The target is human intraflagellar transport protein 27 homolog (IFT27), a small Rab-like protein involved in transport within cilia. The site is a patch of beta strands and neighboring helices and loops, with hydrophobic side chains bordered by charged ones.

Target sequence: MVKLAAKCILAGDPAVGKTALAQIFRSDGAHFQKSYTLTTGMDLVVKTVPVPDTGDSVELFIFDSAGKELFSEMLDKLWESPNVLCLVYDVTNEESFNNCSKWLEKARSQAPGISLPGVLVGNKTDLAGRRAVDSAEARAWALGQGLECFETSVKEMENFEAPFHCLAKQFHQLYREKVEVFRALA

Starting nanobody (VHH): EVQLVESGGGLVQPGGSLTLSCAASGFTFSDVNMAWYRQAPGKKRELVAYIFDYGYTIYMKSVKGRFTISRDNAKNSVYLQMNSLRAEDTAVYYCAAIDTDRGLEYWGQGTLVTVSS

Predicted starting complex, target first:
């Protein structure tokens, strides 16, 4: 029974709802406790996620870009040596989707020579009448980048858990593969 | 083996101060991020302060400006300076070593802080 620790970068344009997504995940849909996201300009959300059928868990340390410039030295330090990536855009805002390539490149630059597993999350599906980003287009882009793809609505509290559970499973799989390599070498 | 030993807890009046210390061994301290967590009676354990191996710090909203986390890599130690203590700060405080490169975390046994008049 192992409890792992994973550094998660939460990336995306301002106002796509990435901070609110992390907060609602932290609270399991309740709005009572917002422990870190309102006080510092630096958002850290910490939550333990069970990995089904293993008895293991992953504590995700979710670091938000929270108003920081893409190329700031502060973001570089905050995002150093990531384990997993949560990349968020707004389904009603094509520019936020188009900017995902820049956020992805930035996050990957902090993990040179290492595959950085991740998810792409299209938020604000409750605004379907204003959809500007085709779901199939986003899924195709995510596939080409090696990312799992999800759509969420923080307002409707829909599917907010799935991206983070996926990240925990991806990280746990990397841990398992590393353990198997060490056993084979012994 | 990895060991984290907290000290410095105790009884203090509201508005008072305490310094918690955590001595670490069994790993390369300078390569690992450190944190303080706390658990009040009947509550879930929560992160209080986090310090990166290179010294950058992050604080829980309710303690920012009152608490300061620091580390001394030469002494393999992490500290929590707690000022302007309030009754709601009463908890068992835990030192933790967070090694995301290896995907592991380690915990001390905790030290009790009681803020009461």
């Amino acid at each position: 029974m192992v409890k792992l620790a994973a550094k998660c970068i939460l990336a995306g344009d301002p106002a796509v709802g990435k901070t609110a997504l992390a907060q609602i995940f932290r609270s399991d849909g309740a709005h009572f406790q917002k422990s870190y996201t309102l006080t510092t300009g630096m958002d850290l959300v910490v939550k333990t996620v069970p990995v089904p059928d293993t008895g293991d868990s992953v504590e995700l340390f979710i670091f938000d870009s929270a108003g920081k410039e893409l190329f700031s030295e502060m973001l570089d330090k905050l995002w150093e040596s990531p384990n997993v990536l949560c990349l968020v855009y707004d389904v009603t805002n094509e520019e936020s989707f188009n900017n995902c390539s820049k956020w992805l490149e930035k996050a990957r630059s902090q993990a040179p020579g290492i595959s950085l597993p991740g998810v792409l999350v299209g938020n604000k599906t409750d605004l379907a009448g204003r959809r500007a980003v085709d779901s199939a287009e986003a899924r195709a882009w995510a596939l080409g980048q090696g990312l799992e793809c999800f759509e969420t609505s923080v307002k409707e509290m829909e599917n907010f858990e799935a991206p983070f559970h996926c990240l925990a499973k991806q990280f746990h799989q990397l841990y398992r593969e590393k353990v198997e390599v060490f056993r084979a070498l012994a | 083996e990895v060991q984290l030993v907290e000290s410095g807890g105790g009884l203090v009046q509201p508005g008072g101060s305490l310094t918690l210390s955590c001595a670490a061994s069994g790993f390369t301290f300078s390569d690992v991020n450190m944190a303080w967590y706390r658990q009040a009676p009947g509550k879930k354990r929560e992160l209080v302060a986090y310090i990166f191996d290179y010294g950058y710090t992050i604080y829980m909203k309710s303690v920012k400006g009152r608490f300061t986390i620091s580390r001394d890599n030469a002494k393999n130690s992490v500290y929590l300076q707690m000022n302007s203590l309030r009754a709601e700060d009463t908890a068992v405080y835990y030192c933790a070593a967070i090694d995301t490169d290896r995907g592991l975390e380690y915990w001390g046994q905790g030290t009790l802080v009681t803020v009461s008049s």

Every structure and binding effect here is computed rather than measured. Residues are numbered sequentially along each chain, not by an antibody scheme.

In the starting model, the nanobody's CDR2 loop sets Y50, F52 and I58 against a patch formed by target L44, F61, F63 and L78. CDR3 runs along the target strand bearing K3, A5 and K7, while framework residue Y37 hydrogen-bonds to target E59. Each variant is made from the running best, initially this design, and compared with it.

## Variant 1: D31S and F52L

Together, D31S and F52L score about level with the start, which remains the running best. Binder D31, in CDR1, has no stable contact to lose, whereas F52 rests on target F63 and L78. The variant cannot be placed reliably, so its new contacts are unknown.

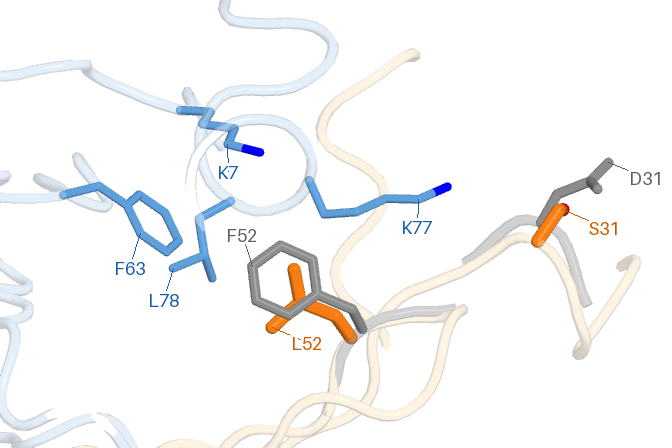
F52L and D31S with target K7, F63, K77 and L78; close-ups show old side chains in gray, new ones in orange and target residues in blue. Each close-up shows one of several predicted models, with close polar atoms joined by dashes; the text goes by what most predictions agree on, which may be fewer bonds.

## Variant 2: E105M

With E105M in CDR3, the nanobody is predicted to bind more tightly. The glutamate forms a salt bridge with target K3 but also sits near the like-charged E59. Methionine keeps the packing against target K3, A5 and E59 and reaches F61 too. Relieving repulsion and adding hydrophobic contact probably outweigh the lost salt bridge. E105M is carried forward.

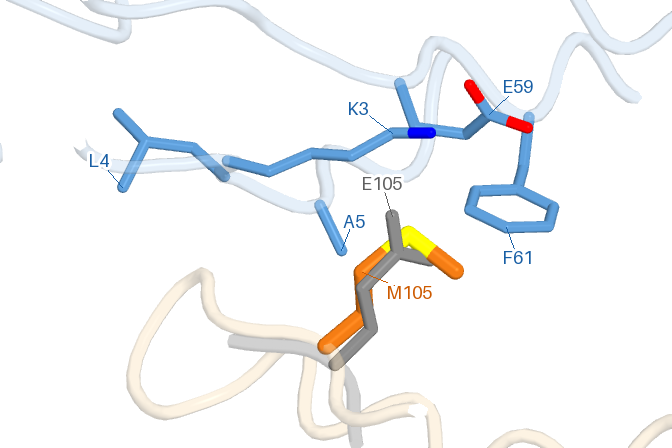
E105M among target K3, A5, E59 and F61.

## Variant 3: F52L

F52L alone leaves predicted affinity essentially unchanged and is not kept. Phenylalanine touches target F63 and L78, while the smaller leucine finds no consistent partner. New contacts elsewhere, including a salt bridge from binder E46 to target K34, may compensate.

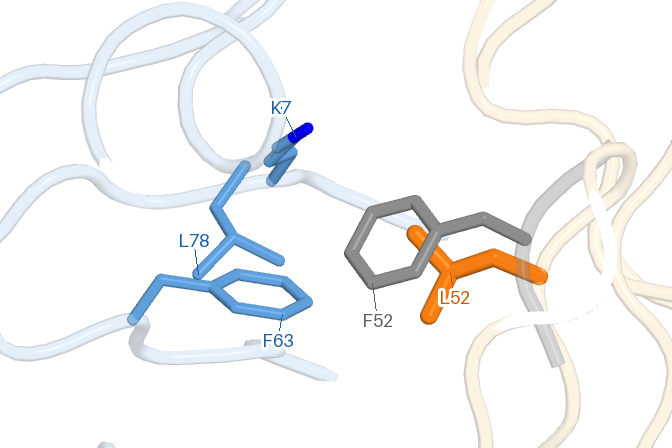
F52L beside target K7, F63 and L78.

## Variant 4: T57H

The CDR2 substitution T57H is computed to be neutral, so the running best stands. Binder T57 hydrogen-bonds through its backbone to target T39, and histidine makes no lasting contact. Nearby, binder F52 and I58 pick up target M42, perhaps offsetting the loss.

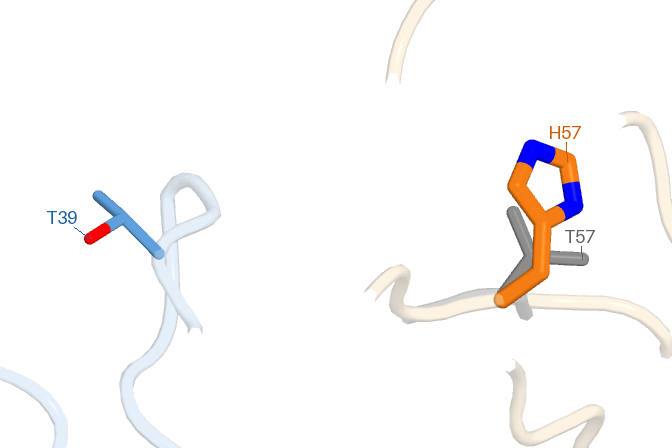
T57H next to target T39.

## Variant 5: F52L and M105I

Combining F52L with M105I is expected to reduce affinity. Binder L52 keeps target L78 but loses F63, and I105 keeps target A5, E59 and F61 but loses K3. The nanobody also shifts, bringing its K44 against target S35 and Y36. Since F52L alone is neutral, the shorter, branched isoleucine is the likelier cause, though it is not tested separately.

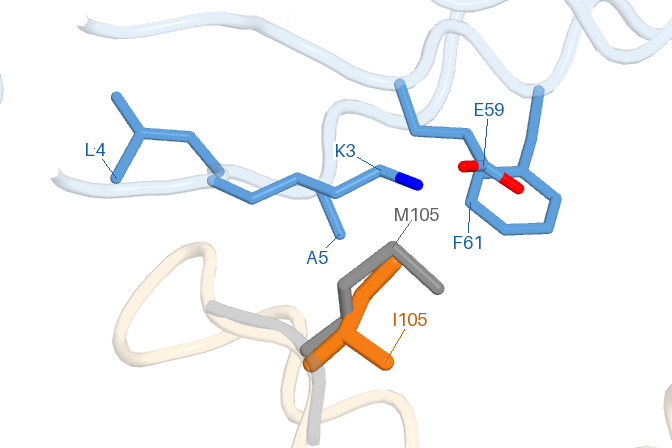
M105I with target K3, A5, E59 and F61.

## Variant 6: T57S

T57S scores on a par with the running best and is set aside. Serine retains threonine's hydroxyl, yet the backbone hydrogen bond to target T39 disappears. The binder settles a little differently, losing contacts with target L78 and gaining others with T40, M42 and E59, in what looks like an even trade.

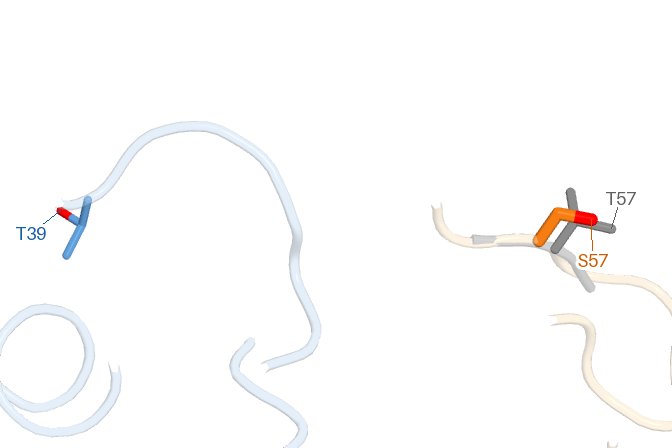
T57S alongside target T39.

## Variant 7: V32Y and N33D

The CDR1 pair V32Y and N33D scores far below the running best. Neither original residue holds a steady contact with the target, and the variant has no dependable binding geometry, so contacts cannot explain the drop. A bulky ring or a new charge might disturb the loops themselves.

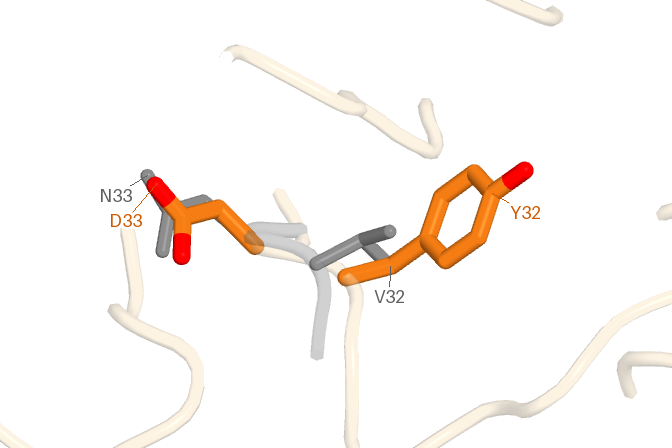
V32Y and N33D, with no target residue near enough to draw.

## Variant 8: Y59N and M105T

With Y59N and M105T, the nanobody is predicted to bind much more weakly. Its Y59, in CDR2, only grazes target T37 and T39, while M105 lies against target K3, A5, E59 and F61. The new arrangement is uncertain. Threonine may be too short to replace methionine, but either substitution could be responsible.

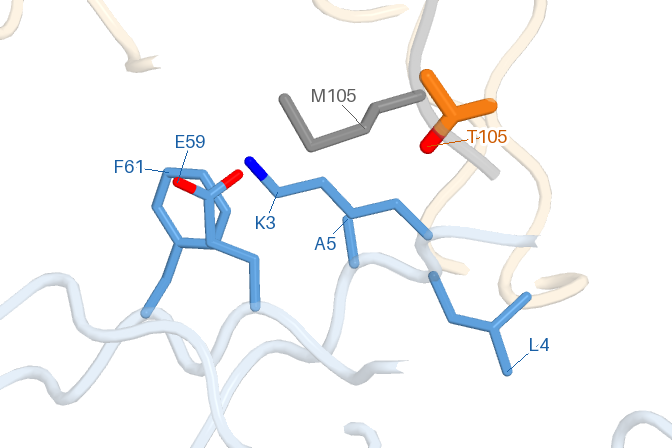
M105T with target K3, A5, E59 and F61.

## Variant 9: M105W

M105W is computed to be strongly unfavorable. Methionine's fit between target K3, A5, E59 and F61 gives way to a complex that cannot be modelled with confidence. Hydrophobicity alone seems insufficient here: a large, rigid indole may not fit where a flexible chain does.

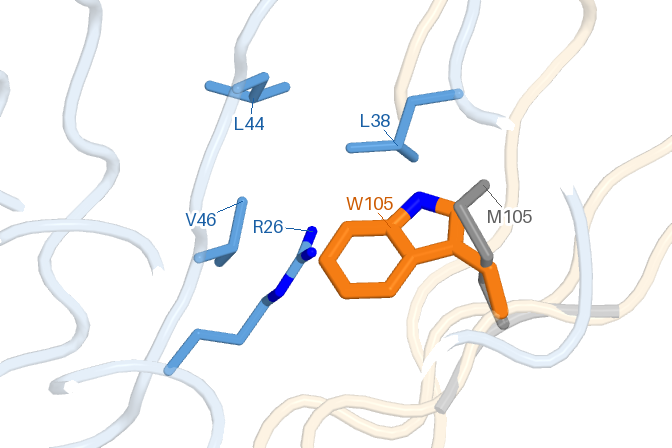
M105W, with the old binder overlaid on the new pose, near target R26, L38, L44 and V46.

## Variant 10: F52Y

F52Y is expected to reduce affinity sharply. Phenylalanine lies against the nonpolar target residues F63 and L78, and the tyrosine variant has no trustworthy placement. The only addition is a hydroxyl, which may be costly to bury there or may simply lack room.

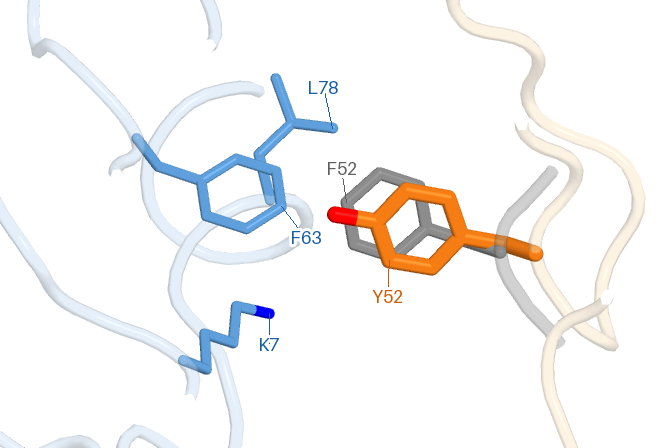
F52Y beside target K7, F63 and L78.

## Variant 11: F52Y and M105D

Pairing F52Y with M105D also scores far below the running best. Both original side chains make hydrophobic contacts, and where their replacements sit is unclear. Aspartate could restore the repulsion with target E59, but F52Y already causes a large drop alone.

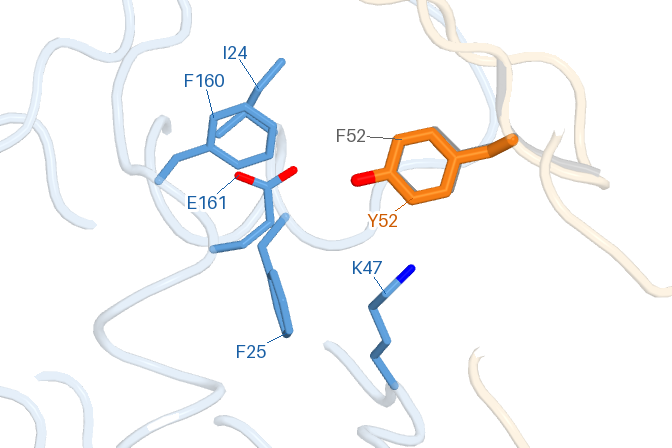
F52Y, with the old binder superimposed on the new pose, near target I24, F25, K47, F160 and E161.

## Variant 12: D53Y

The CDR2 variant D53Y is predicted to bind far more weakly. Binder D53 has no persistent target contact in the running best, and no convincing complex emerges with tyrosine. The contacts offer no explanation, although aspartate may help shape the loop.

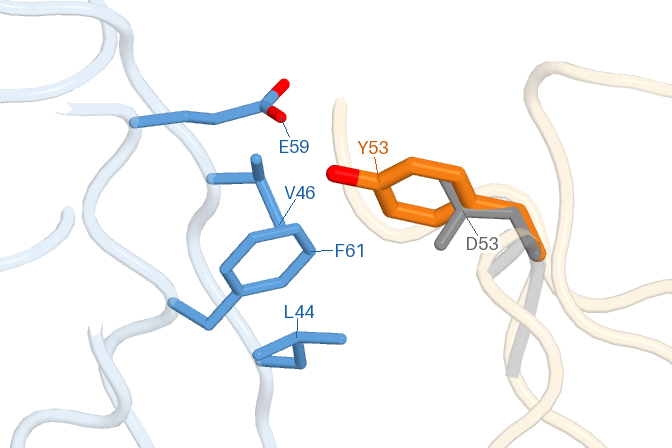
D53Y, with the old binder laid over the new pose, near target L44, V46, E59 and F61.

## Variant 13: L104M

L104M, in CDR3, makes no appreciable difference to predicted binding and is not retained. Leucine brushes target V2 through A5, and methionine is similarly loose against target L4, A5 and Y175. One lightly engaged hydrophobic side chain appears to serve as well as the other.

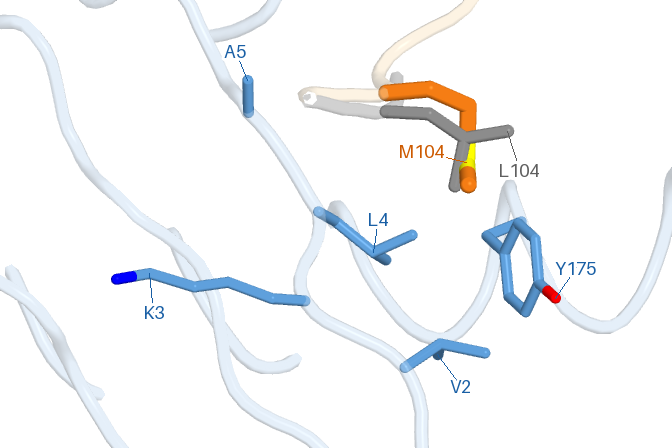
L104M with target V2, K3, L4, A5 and Y175.

## Variant 14: M105S

M105S is computed to be unfavorable. Serine hydrogen-bonds to the backbone of target K3, but methionine's packing against K3, A5, E59 and F61 is gone. The polar bonds apparently cannot make up for leaving that surface uncovered.

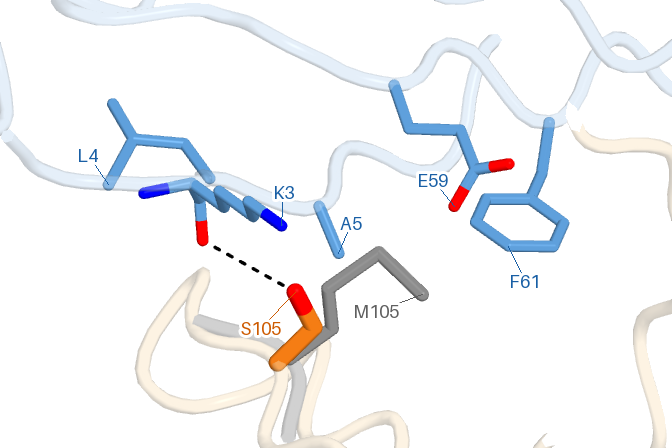
M105S among target K3, A5, E59 and F61.

## Variant 15: Y56H

Y56H, in CDR2, is expected to enhance affinity and joins E105M in the running best. Tyrosine hydrogen-bonds to target T40 and presses against T40, M74 and L78, whereas histidine only skims T40 and M74. These local losses do not explain the gain. Binder W107 now meets target M1, however, so the smaller ring may let the nanobody seat better elsewhere.

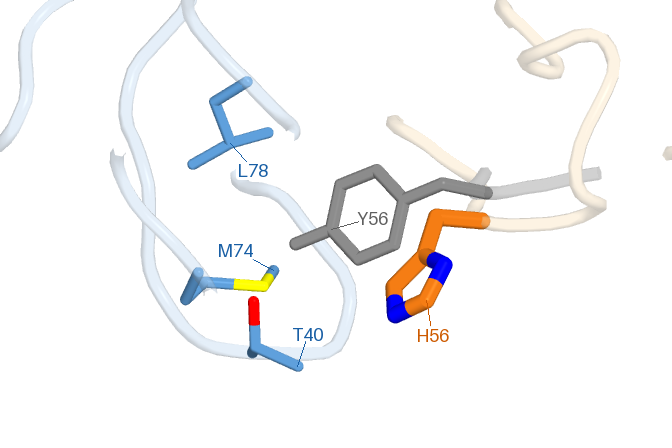
Y56H near target T40, M74 and L78.

## Variant 16: T57W

T57W scores below the new running best. Tryptophan leans on target T39 in place of threonine's backbone hydrogen bonds to it. Farther away, binder M105 loses target A5 and F61, and binder Y50 loses target L44, suggesting that accommodating the bulky ring loosens other packing.

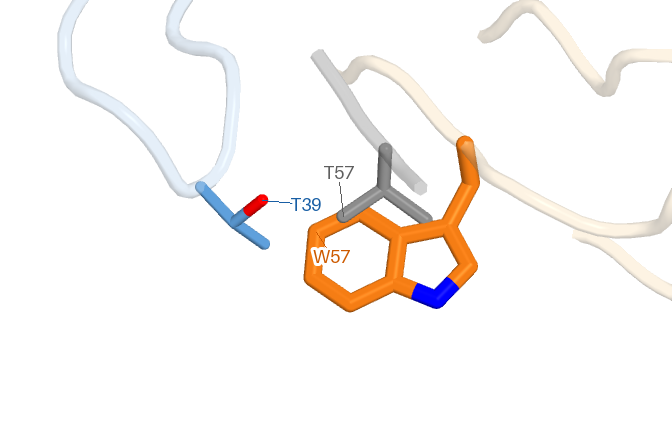
T57W next to target T39.

## Variant 17: T57Q

With T57Q, the nanobody is predicted to bind more tightly, and the substitution is kept. Glutamine also gives up the backbone hydrogen bonds to target T39 and makes only glancing contact with it, so the contacts do not account for the improvement. A flexible polar side chain may simply suit this lightly engaged position.

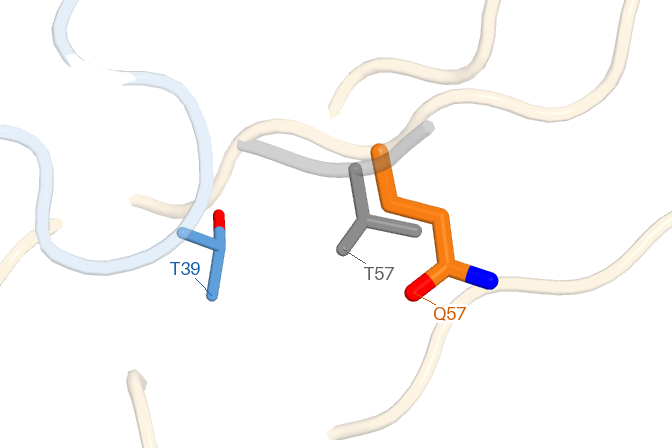
T57Q alongside target T39.

## Variant 18: N33D and F52L

N33D and F52L together are computed to be favorable, and both enter the running best. Binder position 33 has no stable target contact before or after, and L52 holds target L78 while releasing F63. No new contact explains the gain, and this comparison alone cannot divide the credit.

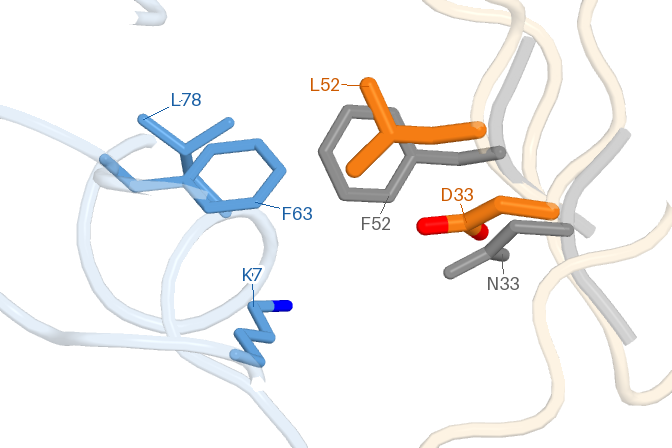
F52L and N33D with target K7, F63 and L78.

## Variant 19: L52F

The reversion L52F scores about the same as the running best, so leucine stays. Phenylalanine adds target M42 and F63 to the contact with L78, without a predicted benefit. That points to N33D as the likely source of the previous gain. It also casts suspicion on V32Y in variant 7, although the background there differs.

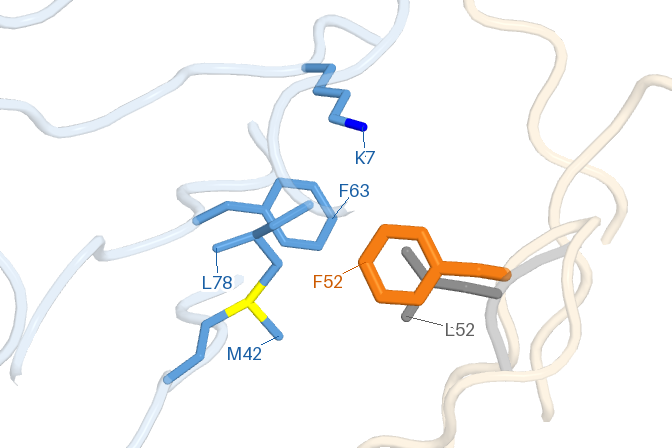
L52F with target K7, M42, F63 and L78.

## What this target wants

The overall best is variant 18, carrying N33D, F52L, Y56H, T57Q and E105M. It scores far above the start, and its interface is modelled with confidence.

Final sequence: EVQLVESGGGLVQPGGSLTLSCAASGFTFSDVDMAWYRQAPGKKRELVAYILDYGHQIYMKSVKGRFTISRDNAKNSVYLQMNSLRAEDTAVYYCAAIDTDRGLMYWGQGTLVTVSS

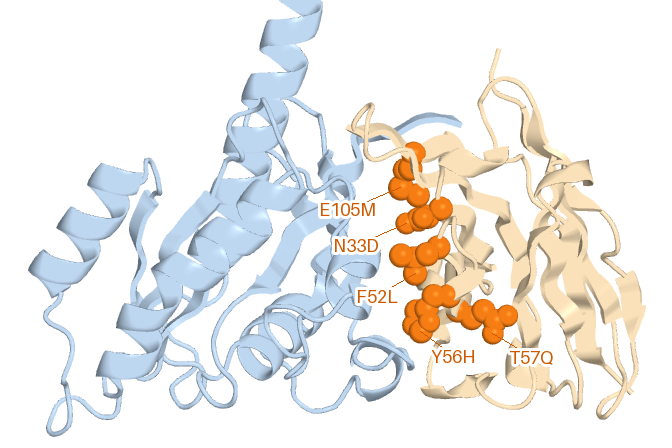
The whole final complex, with the target in pale blue, the binder in pale orange and side chains that differ from the start as orange spheres.

In the final model, CDR2 and CDR3 carry most of the interface. Binder Y50, L52, I58 and I98 cover the hydrophobic patch of target L44, F61, F63 and L78. Binder G103, M105 and the adjoining framework residue W107 pair backbone to backbone with target A5, K3 and M1. Around these, binder Y37 hydrogen-bonds to target E59, and binder T100 and D101 engage the target loop containing S81 and N83. Most of these positions are never varied, so their importance is inferred from the structure.

At binder position 105, the predictions favor methionine, a long, flexible, uncharged side chain that reaches target F61 without repelling E59. At 52 they favor a nonpolar residue, with leucine and phenylalanine about equal. They also prefer histidine to tyrosine at 56, glutamine at 57 and probably aspartate at 33, even though none of these adds direct contact.

The predictions argue against glutamate, serine or tryptophan at 105, tyrosine at 52 or 53, and tryptophan at 57. Aspartate or branched residues at 105, tyrosine at 32 and asparagine at 59 are also suspect, but appear only in paired substitutions.